# Fitting a nanobody to the phosphocarrier protein NPr

A surface that mixes charged and nonpolar side chains poses a double problem: a binder must cover the nonpolar groups without leaving buried charges short of water or partners. The phosphocarrier protein NPr from Alphaproteobacteria offers such a surface where a helix runs beside a strand. All structures and binding outcomes described here are computed, and none has been checked by experiment.

Target sequence: MQDTYSERFEIINEKGLHARAAAKLVETVERYDATAEIFKDGLQACGNSIMGLLMLAASRGTFIDVNTNGNQAKDLSEAIGVLIAARFGEDF

Starting nanobody: QLQLVESGGGLVQAGGSLRLSCTASGSPLYMGWFRQGPGKEREFVAVISWSTGISYYVDSVKGRFTISRDNAKNTLYLQMNSLKSEDTAVYYCAAMTRVTIDGTYWGKGTRVTVSS

Backbone model:
Amino acid sequence: MQDTYSERFEIINEKGLHARAAAKLVETVERYDATAEIFKDGLQACGNSIMGLLMLAASRGTFIDVNTNGNQAKDLSEAIGVLIAARFGEDF
Amino acid sequence: QLQLVESGGGLVQAGGSLRLSCTASGSPLYMGWFRQGPGKEREFVAVISWSTGISYYVDSVKGRFTISRDNAKNTLYLQMNSLKSEDTAVYYCAAMTRVTIDGTYWGKGTRVTVSS
């Protein structure tokens, strides 16, 4: 059974989706039996690609659309939401 | 307006345990804990999804702290084990009704002091 989920998130941490935040996102994606595609302003990145994520230039106050697919697609989408709410583990 | 009331702080010797509680006046999407140590900026500790219980921790507390919630009591918990002097801080409960820049509500804080 193949599940697909789509959800839109605001980036709320001060530094946005910079190198360390992108690394945390990749770590999260790699824990699940699912894949993620991340979209911003017509650009697309695979959720397991730090360089792709950095190219999105997703700064604080911008939005990303996240599509997840696979056996744990819902769980991964929820985990990405938790990570963003945690400001990628950053203080601000 | 979401209101948050923390409790459970106190003085404890290193290696000891404390449990913090935070009661919310509404139903947030996420709740969590931040802390501010002496002379330091506030730092993230842990967050939990209110509906699913999925959680995320800062690396320095993994394996020692456990975040949990009781939806029926509308209460957030932080179980802190194997406490170290560097855990000394004012601990703030945080709640998010939306994941937005201005969507975070803060409690007044509860002080935790870990003595050597």

Numbering is sequential along each chain and follows no antibody scheme. Each mutant is compared with its parent sequence, the best design up to that point.

## L29K

L29K, in the nanobody's first binding loop, is expected to enhance affinity greatly. The leucine has no steady partner, whereas the lysine forms salt bridges with target E7 on the strand and E78 on the helix. Charge pairing probably explains the gain, although other contacts also shift, and binder S49 acquires a hydrogen bond to target E78. The change is carried forward.

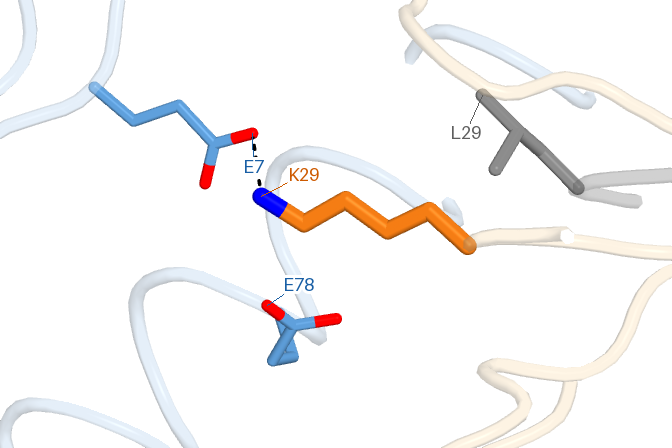
L29K with target E7 and E78, showing the old side chain in gray, the new in orange and target residues in blue. Here and below, any dashes link polar atoms that lie close in one sampled model; only those that persist from model to model count as bonds in the text.

## Y56R

Y56R, just beyond the second loop, gives a far poorer predicted binder. The tyrosine lies against target L83, A86 and G89. Arginine reaches target V82 and L83 but brings its charge near target R31, so repulsion may compound the loss of the ring.

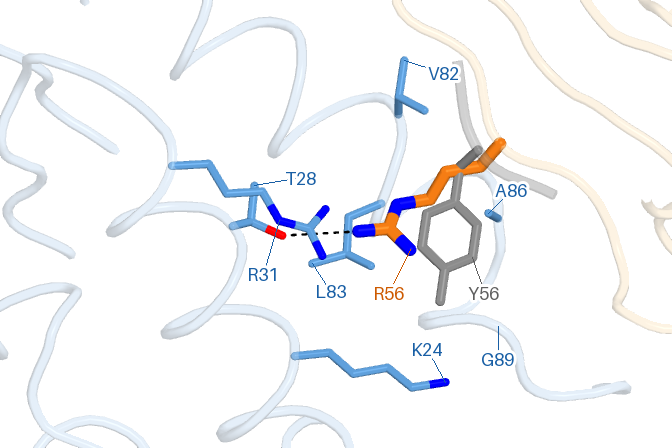
Y56R with target R31, V82, L83, A86 and G89.

## I101P

With I101P in the third loop, predicted binding is sharply reduced. The isoleucine touches target E10, I12 and R60, and its backbone hydrogen-bonds to E10. Proline lacks an amide hydrogen and restricts the backbone, which could disrupt this arrangement, but the mutant cannot be placed reliably on the target.

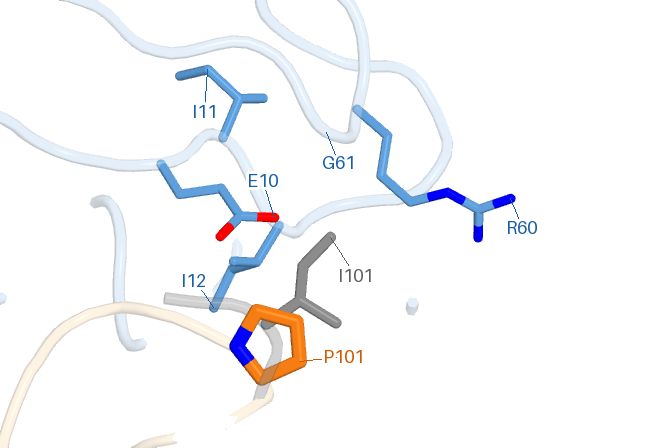
I101P with target E10, I12 and R60.

## Y30T + S51D + Y56G

Y30T + S51D + Y56G is computed to be highly unfavorable, and no dependable binding mode emerges. The binder loses one ring from target G81 and V82 and another from target L83, A86 and G89. Its S51, which grazes target K74 and E78, becomes acidic. Lost packing is a plausible cause, but the changes cannot be separated.

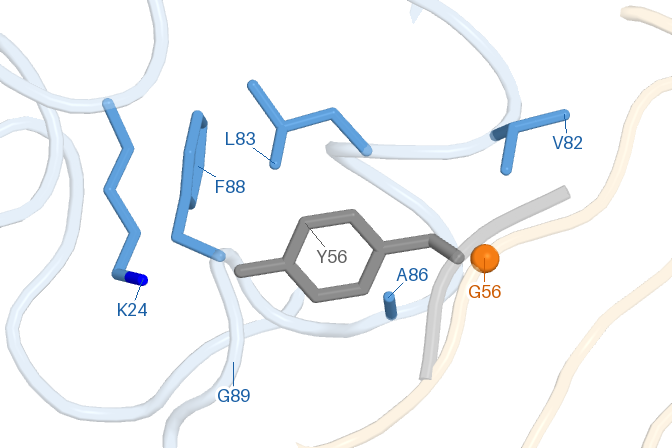
Y56G with target L83, A86 and G89.

## I54W

For I54W in the second loop, the predicted effect is strongly negative. Isoleucine fits against target Y32, D75 and A79. The larger indole may not fit there, although the mutant's placement is too uncertain to show a clash.

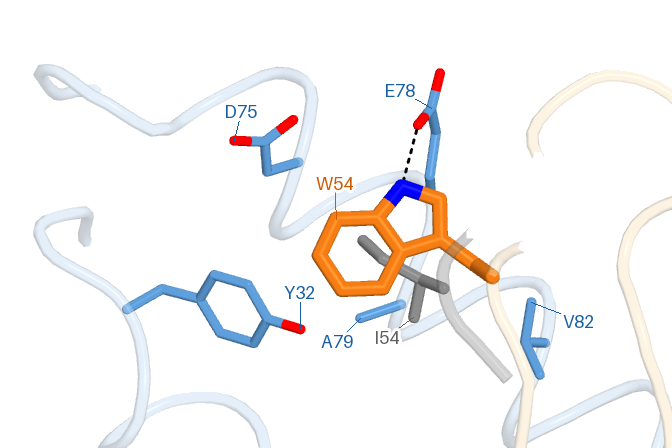
I54W with target Y32, D75 and A79.

## S49A

S49A, in the second loop, yields a better predicted binder. The serine's hydrogen bond to target E78 gives way to simple packing, while binder Y30 and S51 gain hydrogen bonds to target E7 and K74, respectively. Removing the hydroxyl may let these neighbors settle more favorably. This mutant becomes the parent sequence.

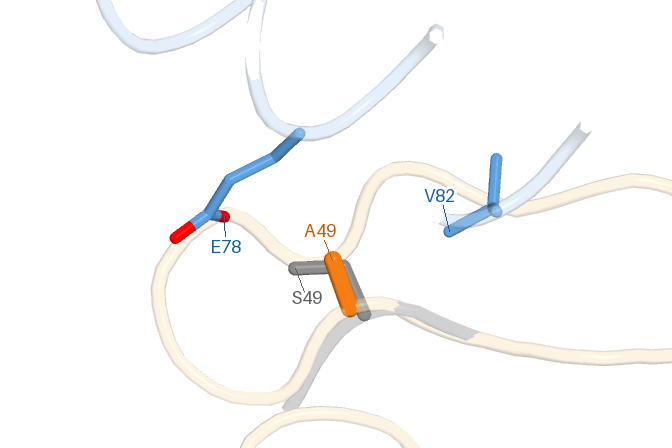
S49A with target E78 and V82.

## V99Y + T100D + I101K

V99Y + T100D + I101K is expected to reduce affinity severely. In the parent, V99 rests on target F9, I84 and A85 and pairs backbones with target E10, which binder T100 and I101 also touch. The mutant has no convincing bound structure. Crowding at 99, an acid beside target E10 and a lysine near target R60 are all possible causes.

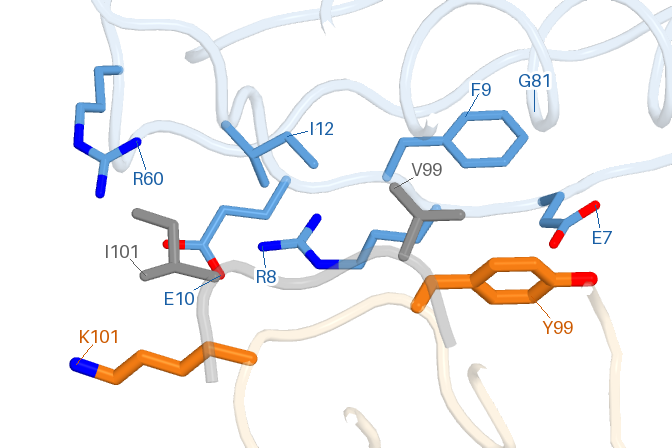
V99Y and I101K, laid onto the parent's pose, with target F9, E10, I12 and R60.

## P28A + T97E + T100G

P28A + T97E + T100G leaves predicted binding essentially unchanged. Binder positions 28 and 97 make no lasting contact before or after, and glycine at 100 only brushes target E10 and I12, where threonine leans on E10. Gains and losses elsewhere appear to balance. The parent sequence is retained.

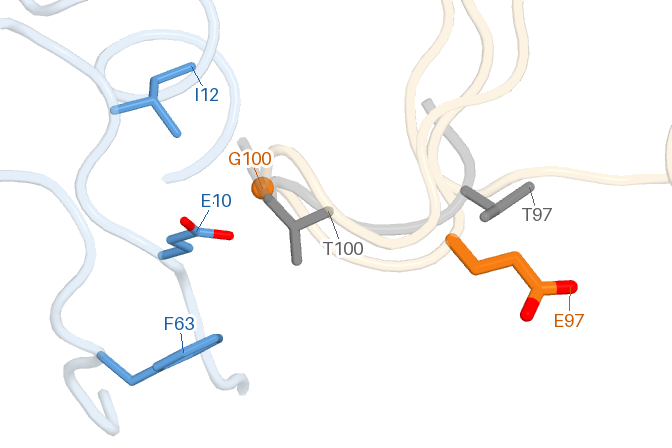
T100G and T97E with target E10, I12 and F63.

## Y30K + I54F + Y56F

Y30K + I54F + Y56F makes a much poorer predicted binder, with no well-defined position on the target. Several fitted side chains are altered together: Y30 at target E7, G81 and V82, I54 at target Y32, D75 and A79, and Y56 at target L83, A86 and G89. No single change can be blamed from this mutant.

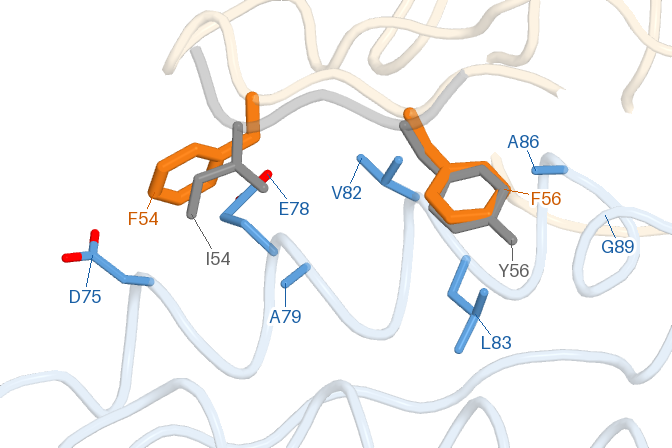
Y56F and I54F with target D75, A79, L83, A86 and G89.

## I48L + S55L + T100K

The predicted effect of I48L + S55L + T100K is negative. Binder positions 48 and 55 still skim target V82, and lysine at 100 touches target E10 as threonine does, without a salt bridge. These contacts explain little. The lost hydrogen bond from binder Y30 to target E7 may matter, although binder Y56 gains one to target K24.

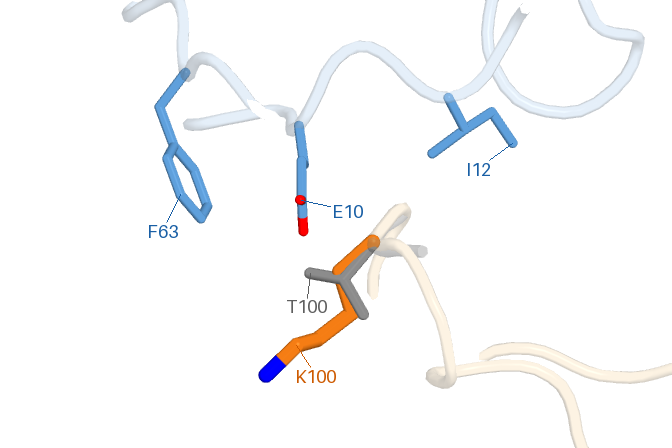
T100K with target E10, I12 and F63.

## W50M + S55T + T100G

W50M + S55T + T100G is computed to be favorable. Binder position 50 still lacks a steady partner, 55 remains marginal at target V82, and 100 loosens its contact with target E10. The benefit may be indirect, since binder Y30 gains packing on target E7 and E78, and binder V99 on target G81. No change can be credited alone, and all three enter the parent sequence.

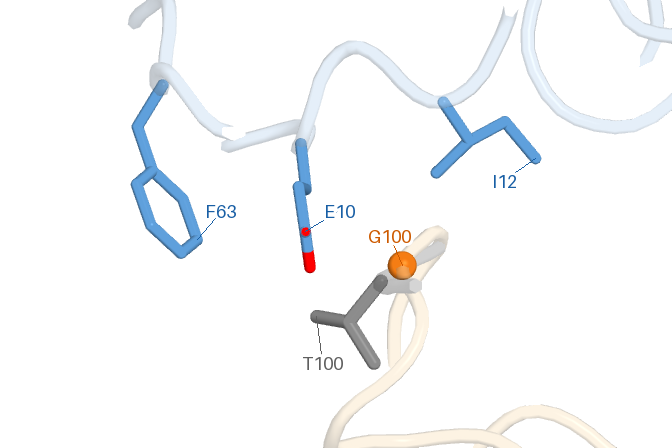
T100G with target E10, I12 and F63.

## T52Y

Predicted binding is reduced by T52Y, in the second loop. Threonine packs against target D75 and E78 and hydrogen-bonds to E78 through both backbone and side chain. Tyrosine adds contact with target K74 but keeps only the backbone bond, suggesting that a short, well-placed hydroxyl is worth more than extra surface.

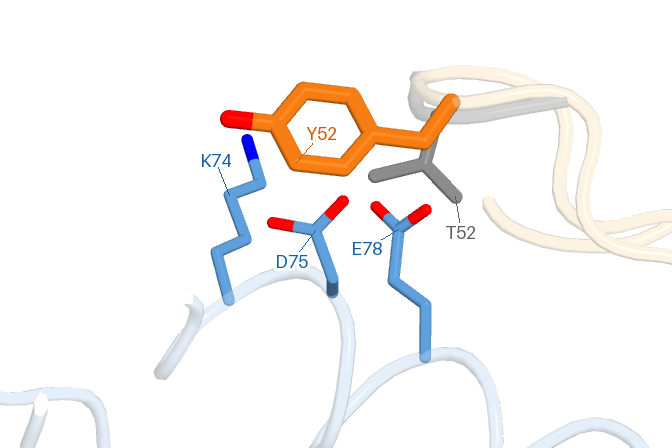
T52Y with target K74, D75 and E78.

## Y30F + A49P + R98Y

Y30F + A49P + R98Y has a strongly negative predicted effect, and the complex is no longer modelled with confidence. Phenylalanine lacks the hydroxyl that bonds to target E7, and proline may distort the loop where alanine meets target E78. Binder R98 has no steady contact to lose, though an indirect role remains possible.

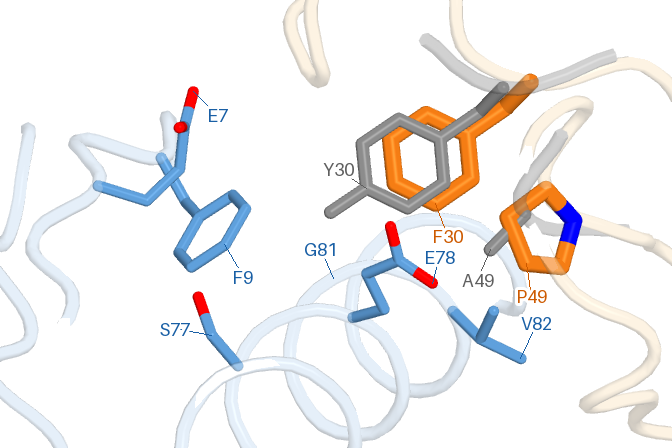
Y30F and A49P with target E7, E78, G81 and V82.

## Y30K + T52E + G100K

Y30K + T52E + G100K is a far poorer predicted binder. The nanobody docks differently, with K30 forming a salt bridge to target D41, touching target L43 and M55, and approaching the like charge of target K40. Neither binder E52 nor K100 holds a contact. Repulsion between E52 and target D75 and E78 may disfavor the original site.

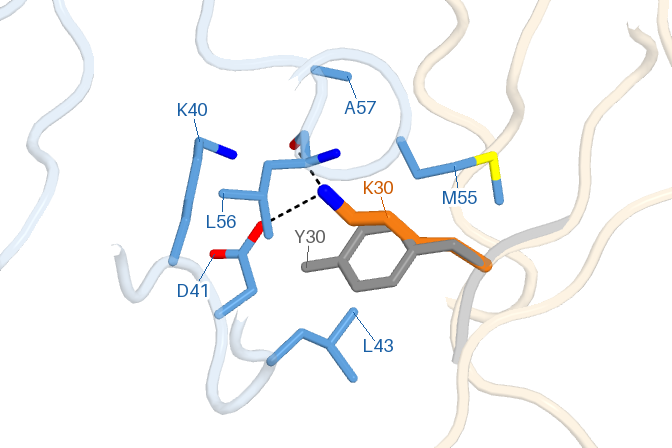
Y30K, with the old binder laid onto the new pose, beside target K40, D41, L43 and M55.

## Y30H + T55L + I101Y

Y30H + T55L + I101Y is expected to reduce affinity greatly. Histidine scarcely reaches target E78, G81 and V82 and loses the bond to target E7, while position 55 stays peripheral. Binder Y101 adds packing on target I12 and R60 and a hydrogen bond to the I12 backbone. These gains apparently cannot offset losses at binder positions 30, 51 and 52.

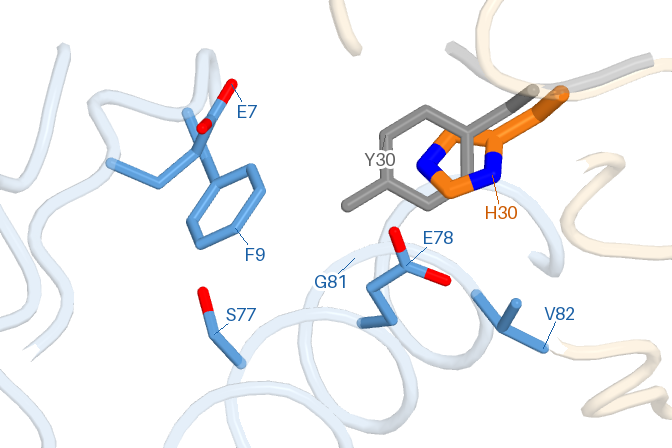
Y30H with target E7, E78, G81 and V82.

## Y30K

Y30K alone is computed to be very unfavorable. Lysine still lies on target G81 and V82 but gives up the tyrosine's hydrogen bond to target E7 and its packing on target E7 and E78. No salt bridge replaces them, which suggests that the ring and hydroxyl matter more here than complementary charge.

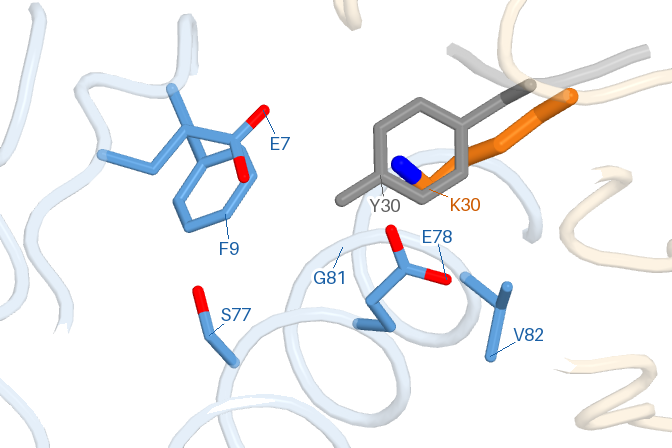
Y30K with target E7, E78, G81 and V82.

## What the target asks of a binder

The best design carries L29K + S49A + W50M + S55T + T100G. It is a far better predicted binder than the starting nanobody, and its interface is modelled with confidence.

Final sequence: QLQLVESGGGLVQAGGSLRLSCTASGSPKYMGWFRQGPGKEREFVAVIAMSTGITYYVDSVKGRFTISRDNAKNTLYLQMNSLKSEDTAVYYCAAMTRVGIDGTYWGKGTRVTVSS

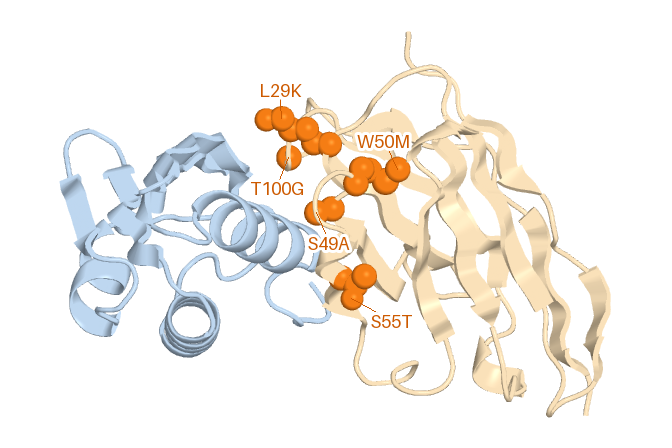
The final complex, with the target pale blue, the binder pale orange and side chains that differ from the start as orange spheres.

The predictions favor a binder that covers the target helix from K74 to A86 and also holds the adjoining strand. On the binder, this means tyrosine at 30 to span both elements, tyrosine at 56 over the helix's nonpolar end, and isoleucine at 54. Small side chains suit the helix's charged end: alanine at 49, with hydrogen-bonding serine at 51 and threonine at 52. Binder V99 and I101 supply aliphatic packing and backbone bonds to target E10.

Positive charge is favored at binder position 29, near target E7 and E78, although its salt bridges are not among the final model's established contacts. The predictions argue against lysine at neighboring position 30, arginine at 56 near target R31, large rings at 52 or 54, and proline at 101. They favor adding charge where a side chain is otherwise idle, while preserving the rings and backbone bonds that already fit.